Client: My target is ubiquitin conjugating enzyme E2 A, which helps attach ubiquitin to other proteins. The site is an exposed strand edge with neighbouring helices and loops.

Target sequence: YYRPLLIGEKRKRGTFKLTIEFTEEYPNKPPTVRFVSKMFHPNVYADGSICLDILQNRWSPTYDVSSILTSIQSLLDEPNPNSPANSQAAQLYQENKREYEKRVSAIVEQSWRDC

Starting minibinder, 70 residues: QFLKLLSKLGLSGVRIELELDDSGTPITVTVTRIVEDEDGNEVERRSTYDLRDYFGDDPEAARRFLRALQ

A model of the two together, with the target as the first chain:
Amino acid sequence: YYRPLLIGEKRKRGTFKLTIEFTEEYPNKPPTVRFVSKMFHPNVYADGSICLDILQNRWSPTYDVSSILTSIQSLLDEPNPNSPANSQAAQLYQENKREYEKRVSAIVEQSWRDC
Amino acid sequence: QFLKLLSKLGLSGVRIELELDDSGTPITVTVTRIVEDEDGNEVERRSTYDLRDYFGDDPEAARRFLRALQ
């Protein structure tokens, strides 16, 4: 989960928008998946695209929207150090968890205004 | 009703926009199709569904619903 960093989990939770665009090549090729909302995460590019293997070289035609969402949930909760898409987020996640958590918290708070 | 509508859409040429909470649970889904009007122009048709209206706070039901879109 892309958790708030504050202890005692508040009622105010962030919301984020994700788009999934299907082409005529689906399910033989993965759909295009992109965050529309601003994100601060080691594996999410500035344009919202996601560095995730099942959306790239490990895609399978048997995967569906649920599989994609489950993988994204896991990625948000446990960043993959082998797929850095945002070097600043990746560095903070590894070296300064407190500052990383502050940055994530600010993004969650910003998401309330984007509703 | 909603499941039938989504299962009929087919996925080619469809864009799904999901609003997720910070746990990754879908809250709303917006389906956008590109269709041709009577003049041959491409137009977008959008439908937005609040999954809380259909499934309440049950994230498993919402995920099961999205799986059924396949």
């Amino acid at each position: 989960y892309y958790r708030p960093l504050l202890i005692g989990e508040k009622r105010k939770r962030g919301t984020f928008k994700l788009t999934i665009e299907f082409t005529e090549e689906y399910p033989n090729k993965p759909p295009t998946v992109r965050f529309v909302s601003k994100m601060f995460h080691p594996n999410v590019y500035a344009d919202g695209s996601i560095c995730l293997d099942i959306l790239q070289n490990r895609w399978s035609p048997t995967y569906d929207v649920s599989s994609i969402l489950t993988s994204i949930q896991s990625l948000l909760d446990e960043p993959n150090p082998n797929s850095p898409a945002n070097s600043q987020a990746a560095q903070l996640y590894q070296e300064n968890k407190r500052e990383y958590e502050k940055r994530v918290s600010a993004i969650v708070e910003q998401s309330w205004r984007d509703c | 009703q909603f499941l039938k509508l989504l299962s009929k859409l087919g996925l080619s040429g469809v864009r799904i926009e999901l609003e997720l909470d910070d746990s990754g649970t879908p809250i709303t889904v917006t389906v956008t199709r590109i269709v041709e009007d009577e003049d041959g122009n491409e137009v977008e048709r959008r439908s937005t569904y609040d999954l809380r209206d259909y499934f309440g706070d049950d994230p498993e039901a919402a995920r099961r619903f999205l799986r059924a879109l396949q």

Consultant: Every structure and binding effect here is predicted by computation, not measured. The binder's first strand pairs with the target's backbone at Phe16, Leu18, Ile20 and Phe22. Each variant is compared with its parent, the best design so far.

Client: What does S23R do?

Consultant: It is expected to leave affinity about the same. Binder Arg23 keeps serine's backbone hydrogen bond to target Gln73 but loses contact with Tyr1. The parent stays.

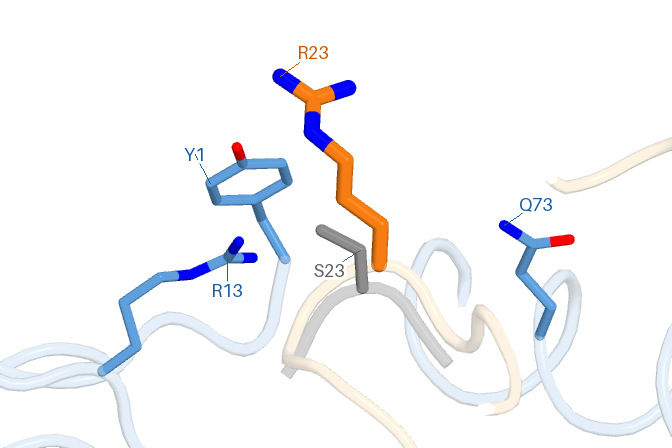
S23R near target Tyr1, Arg13 and Gln73, with the old side chain gray, the new one orange and target residues blue. Here and below, any dashes link polar atoms that lie close in one sampled model; some don't hold up in repeat predictions, and the text doesn't count them.

Client: And I16F, G24S and R63V together?

Consultant: They are expected to reduce affinity sharply, and no reliable complex emerges. In the parent, binder Ile16 lies against target Phe22, while Gly24 and Arg63 hydrogen-bond to target Gln73. Phenylalanine may crowd the strand and valine cannot replace arginine's bond, but the effects are inseparable.

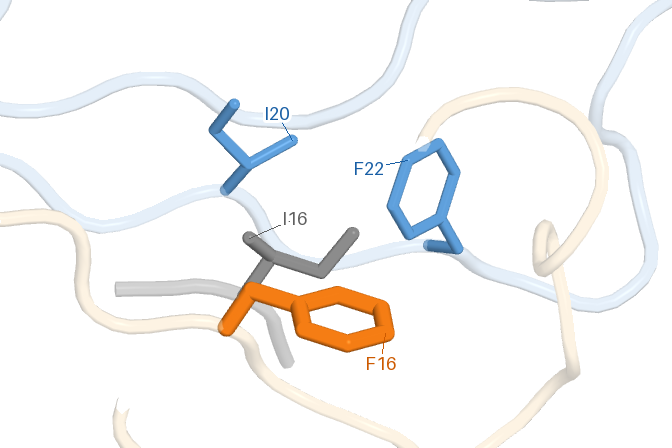
I16F beside target Ile20 and Phe22.

Client: What about V14A, L18V and T25R?

Consultant: This set is expected to enhance affinity and becomes the parent. Binder Ala14 and Val18 keep their strand pairing, and Val18 touches target Leu18 as well as Leu69. Arg25, like threonine, only grazes target Gln73. Binder Leu3 gains target Ser66 and Leu69, so smaller side chains may let the helix settle closer, though no single mutation earns the credit.

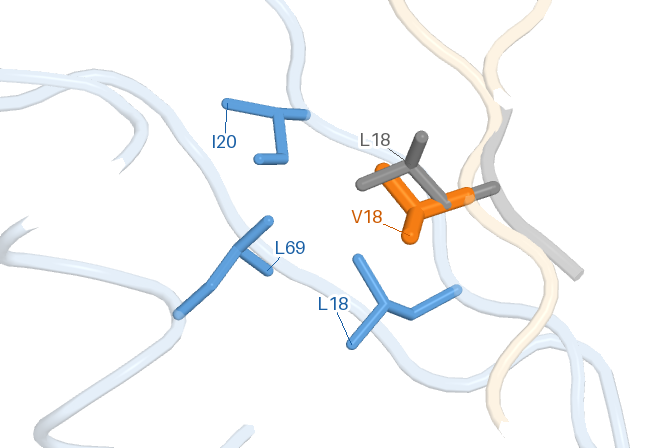
L18V among target Leu18, Ile20 and Leu69.

Client: How do L11W, I16M and D21I fare?

Consultant: Expect a large reduction in affinity, with no trustworthy binding arrangement. Binder Leu11 and Ile16 previously covered target Phe22, while Asp21 hardly reached the target. Reshaping both hydrophobic contacts could spoil the fit.

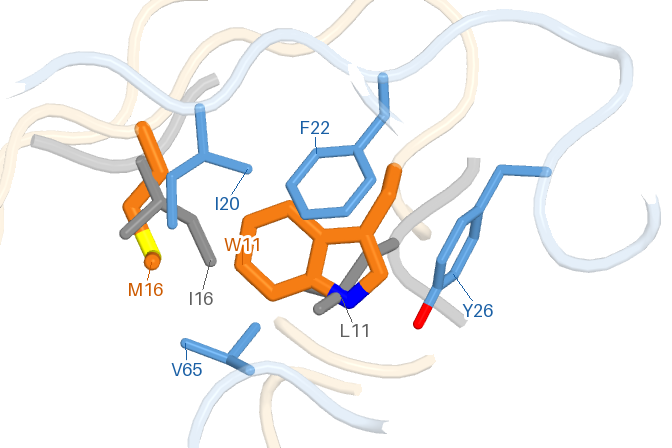
I16M and L11W near target Ile20, Phe22, Tyr26 and Val65.

Client: Suppose we combine V18Q, D22N and P26R.

Consultant: Affinity is expected to fall steeply, and the binder cannot be placed with confidence. Its Val18 and Pro26 both met target Leu69, and Asp22 paired with target Gly14. Polar replacements may suit that leucine poorly.

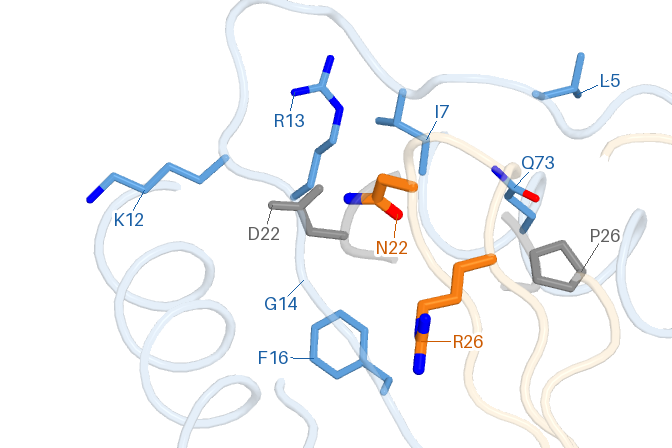
D22N and P26R near target Arg13, Gly14, Phe16 and Gln73.

Client: What about I27V?

Consultant: No appreciable change in affinity is expected, so it is not kept. Binder Ile27 skims target Thr15, and valine skims Arg13 and Gly14, leaving little at stake.

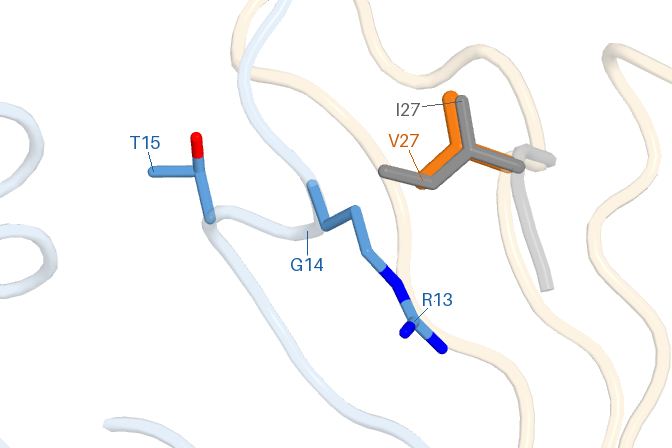
I27V near target Arg13, Gly14 and Thr15.

Client: And S12A?

Consultant: Predicted affinity holds steady, as does the parent. Binder residue 12 trades a hydrogen bond to target Thr23's backbone for contact with Glu24, and binder Leu11 gains target Tyr26, apparently an even exchange.

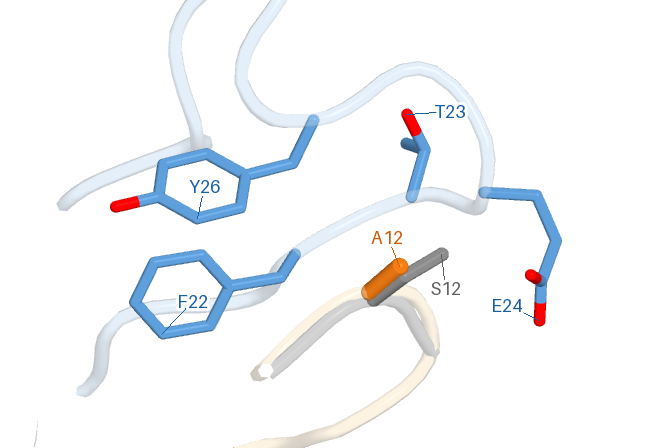
S12A beside target Thr23, Glu24 and Tyr26.

Client: What does S47A bring?

Consultant: It is expected to enhance affinity and is carried forward. Neither side chain has a lasting target contact, and binder Ser7 loses target Asp64 and Val65, so the contacts do not explain the gain.

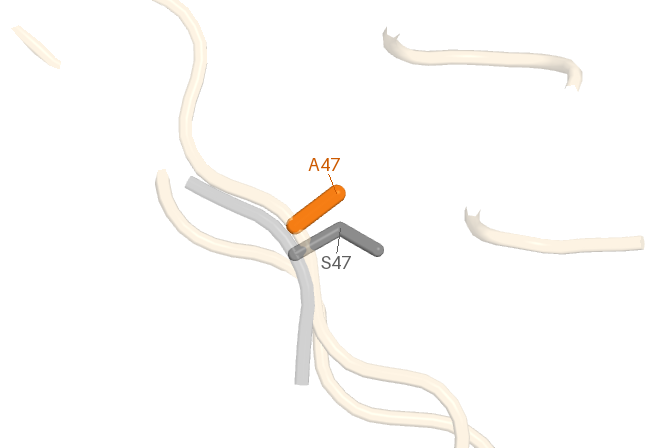
S47A, with no target residue close enough to draw.

Client: How about L11S, A14R and V18L?

Consultant: A large drop in affinity is expected. Binder Ser11 gives up leucine's contacts with target Phe22 and Tyr26. Arg14 keeps its strand pairing, but neighbouring Gly13 loses its bond to target Phe22, and the restored leucine loses side-chain contact with target Leu18. Uncovering the aromatic patch plausibly contributes.

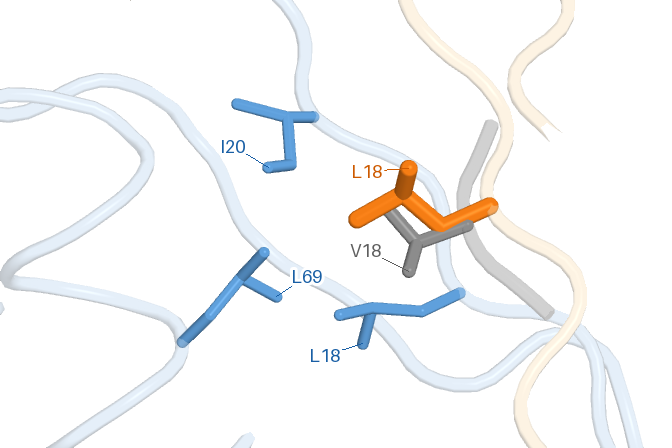
V18L among target Leu18, Ile20 and Leu69.

Client: What happens with D22A?

Consultant: This mutation is expected to enhance affinity, giving a new parent. Binder Asp22 paired with target Gly14, whereas alanine makes backbone bonds to Tyr1, Tyr2 and Thr15 and still touches Val108. Binder Leu20 also gains a backbone bond to target Thr15. A small, uncharged residue probably lets this loop nestle in.

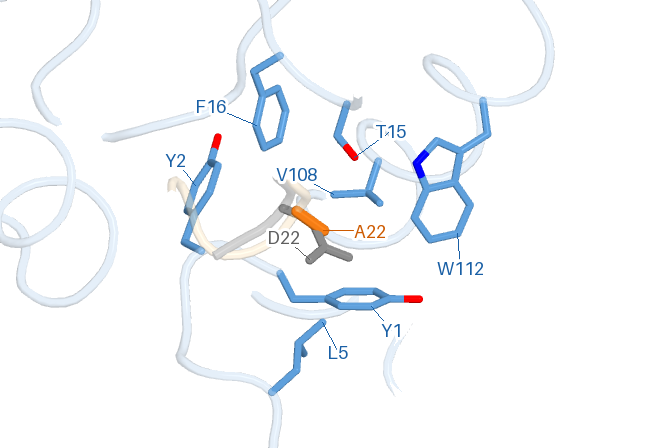
D22A near target Tyr1, Tyr2, Thr15 and Val108.

Client: And I16T, V18R and A22M?

Consultant: The combination is expected to reduce affinity greatly, leaving no dependable complex. Binder Ile16 and Val18 faced target Phe22, Leu18 and Leu69, unlikely partners for polar or charged groups. Methionine may also overfill alanine's space by target Thr15.

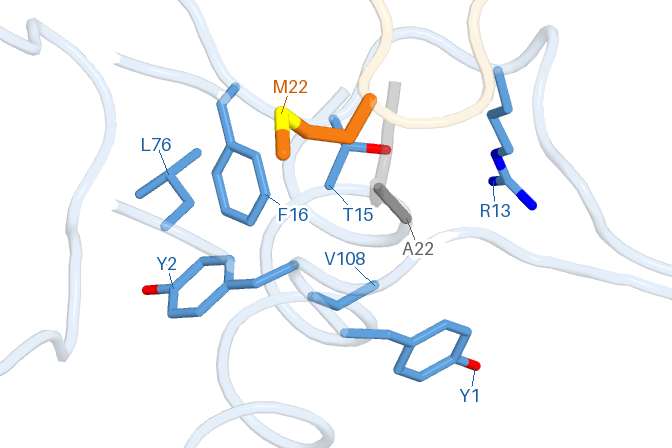
A22M laid onto the parent's pose, near target Tyr2, Thr15 and Val108.

Client: What about A14E alone?

Consultant: A severe reduction in affinity is expected. Binder Ala14 made a backbone bond to target Phe22, but glutamate only brushes it, and binder Leu11 loses Phe22 too. A long, charged side chain seems to disrupt this end of the strand, which may also apply to the earlier arginine.

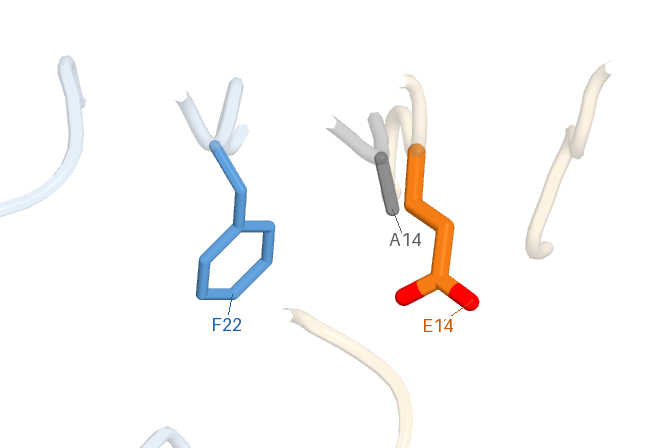
A14E beside target Phe22.

Client: How do K4S, L11H and A22T compare?

Consultant: They are expected to reduce affinity. Binder Ser4 loses lysine's salt bridge to target Asp64, and His11 keeps target Tyr26 but loses Phe22. Thr22 retains bonding to target Tyr2 but not Tyr1 or Thr15. Any of these losses could matter.

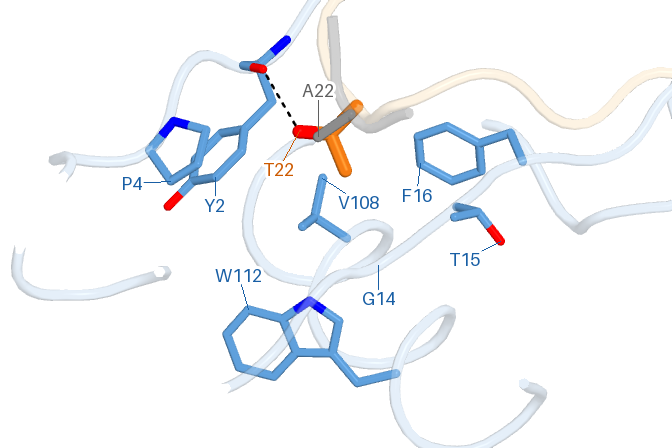
A22T near target Tyr2, Gly14, Phe16 and Val108.

Client: And V18T?

Consultant: Affinity is expected to be essentially unchanged, so valine stays. Binder Thr18 loses target Leu69 but keeps its pairing and contact with target Leu18. Its valine-like shape may make some polarity tolerable.

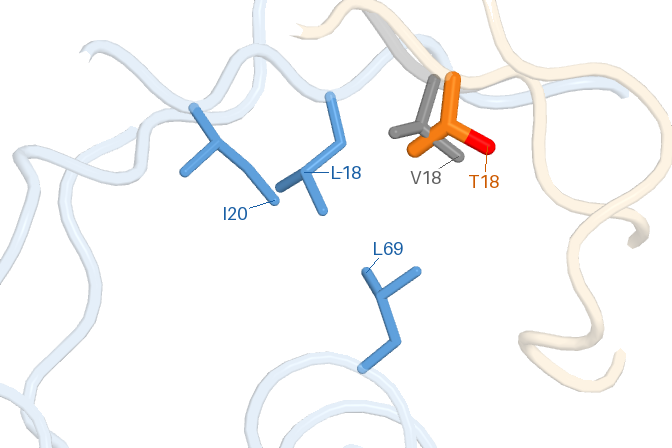
V18T among target Leu18, Ile20 and Leu69.

Client: What about G10P, S12A and I27V?

Consultant: Together they are expected to enhance affinity, and all are kept. Binder Ala12 swaps hydrogen bonds to target Thr23 and Glu24 for simple contact with Glu24, and Val27 now rests against target Lys12. Pro10, like glycine, makes no lasting contact but may stiffen the loop. The other two were neutral singly in an earlier parent, yet proline's role is never isolated.

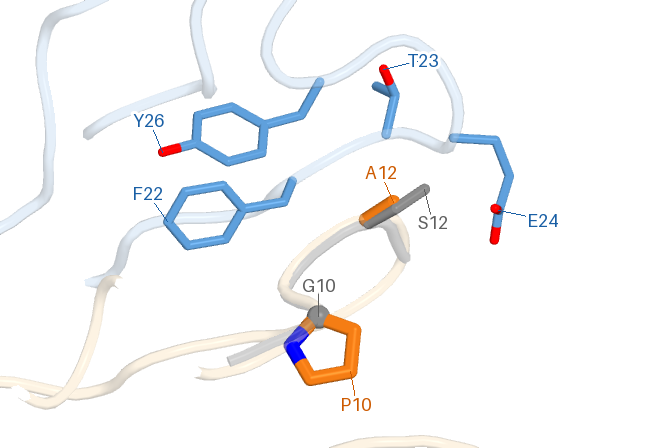
S12A and G10P near target Phe22, Thr23, Glu24 and Tyr26.

Client: How do E19R, L20W and S23N do?

Consultant: Expect affinity to be much reduced. Binder Arg19 gains a hydrogen bond to target Thr15 but brings positive charge near Lys17. Trp20 leaves target Leu18 and Phe35 for Leu69 and Gln73, and Asn23 loses serine's bond to target Tyr2. Repulsion and excess bulk are both plausible causes.

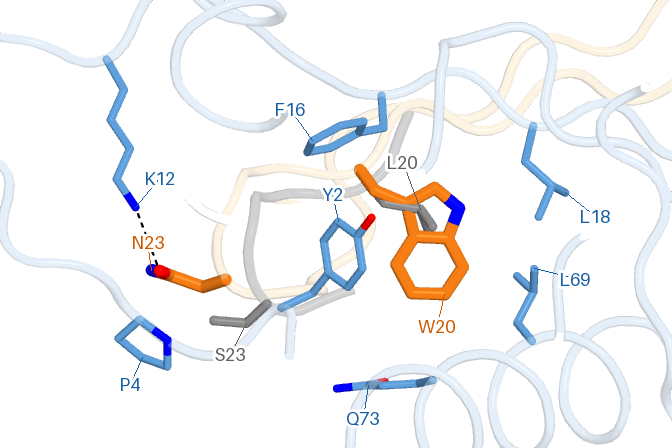
L20W and S23N near target Tyr2, Pro4, Leu18, Leu69 and Gln73.

Client: What does L6F do?

Consultant: It is expected to reduce affinity. Binder Phe6 still touches target Val65, but Leu3 loses target Leu69 and Lys4 loses its salt bridge to target Asp64. The larger ring may displace the helix.

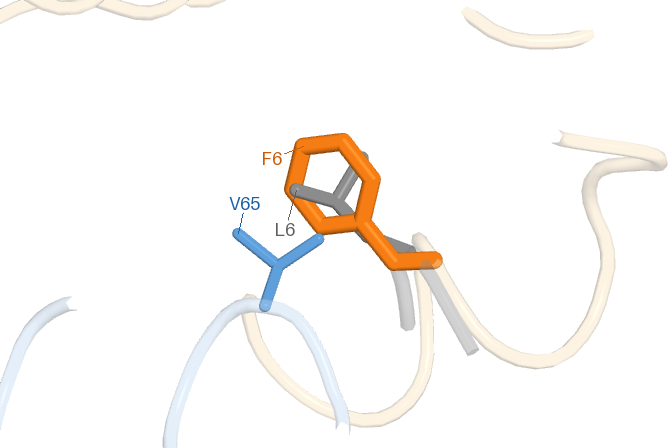
L6F beside target Val65.

Client: And L11I?

Consultant: Reduced affinity is expected. Like leucine, binder Ile11 touches target Phe22 and Tyr26, so the contacts offer no explanation. Branching nearer the backbone might fit less comfortably.

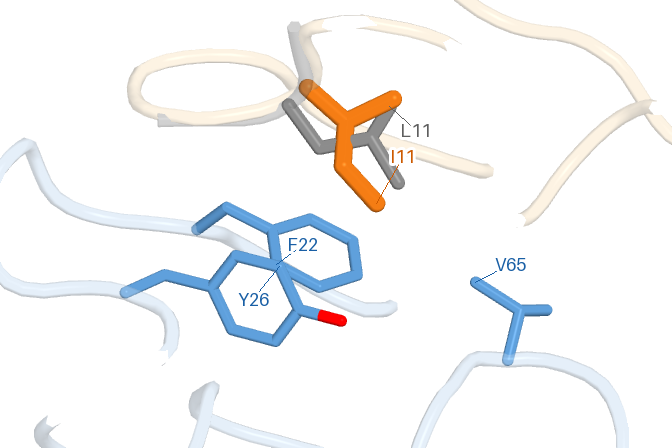
L11I near target Phe22, Tyr26 and Val65.

Client: Which design is best overall?

Consultant: The one carrying G10P, S12A, V14A, L18V, D22A, T25R, I27V and S47A. It is expected to have much higher affinity than the start, and its interface is predicted with confidence.

Final sequence: QFLKLLSKLPLAGARIEVELDASGRPVTVTVTRIVEDEDGNEVERRATYDLRDYFGDDPEAARRFLRALQ

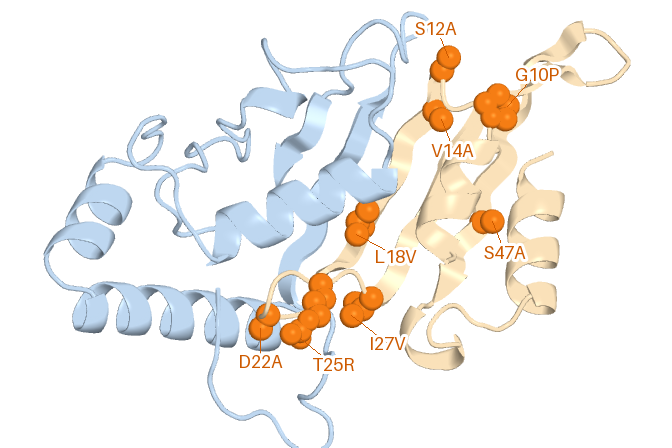
The final complex, with the target pale blue, the binder pale orange and side chains that differ from the start as orange spheres.

Client: So what does this target want from a binder?

Consultant: The predictions favor a strand, binder residues 13 to 20, paired along target Thr15 to Thr23 and supported by modestly sized hydrophobic side chains. Binder Leu11 and Ile16 cover target Phe22, with Leu11 also reaching Tyr26. Binder Val18 meets target Leu18 and Leu69, with threonine tolerated, and Leu20 meets target Leu18 and Phe35. Alanine suits binder position 14, and also 22, where the backbone bonds to target Tyr2 and Thr15. On the binder's helix, Leu3 and Leu6 cover target Leu69 and Val65, while Lys4 offers a positive charge to target Asp64.

The predictions disfavor glutamate at binder position 14, aspartate at 22, phenylalanine at 6 and even isoleucine at 11. Bulky or charged replacements at 16, 18 and 20 also look risky, though that evidence comes only from combined mutations.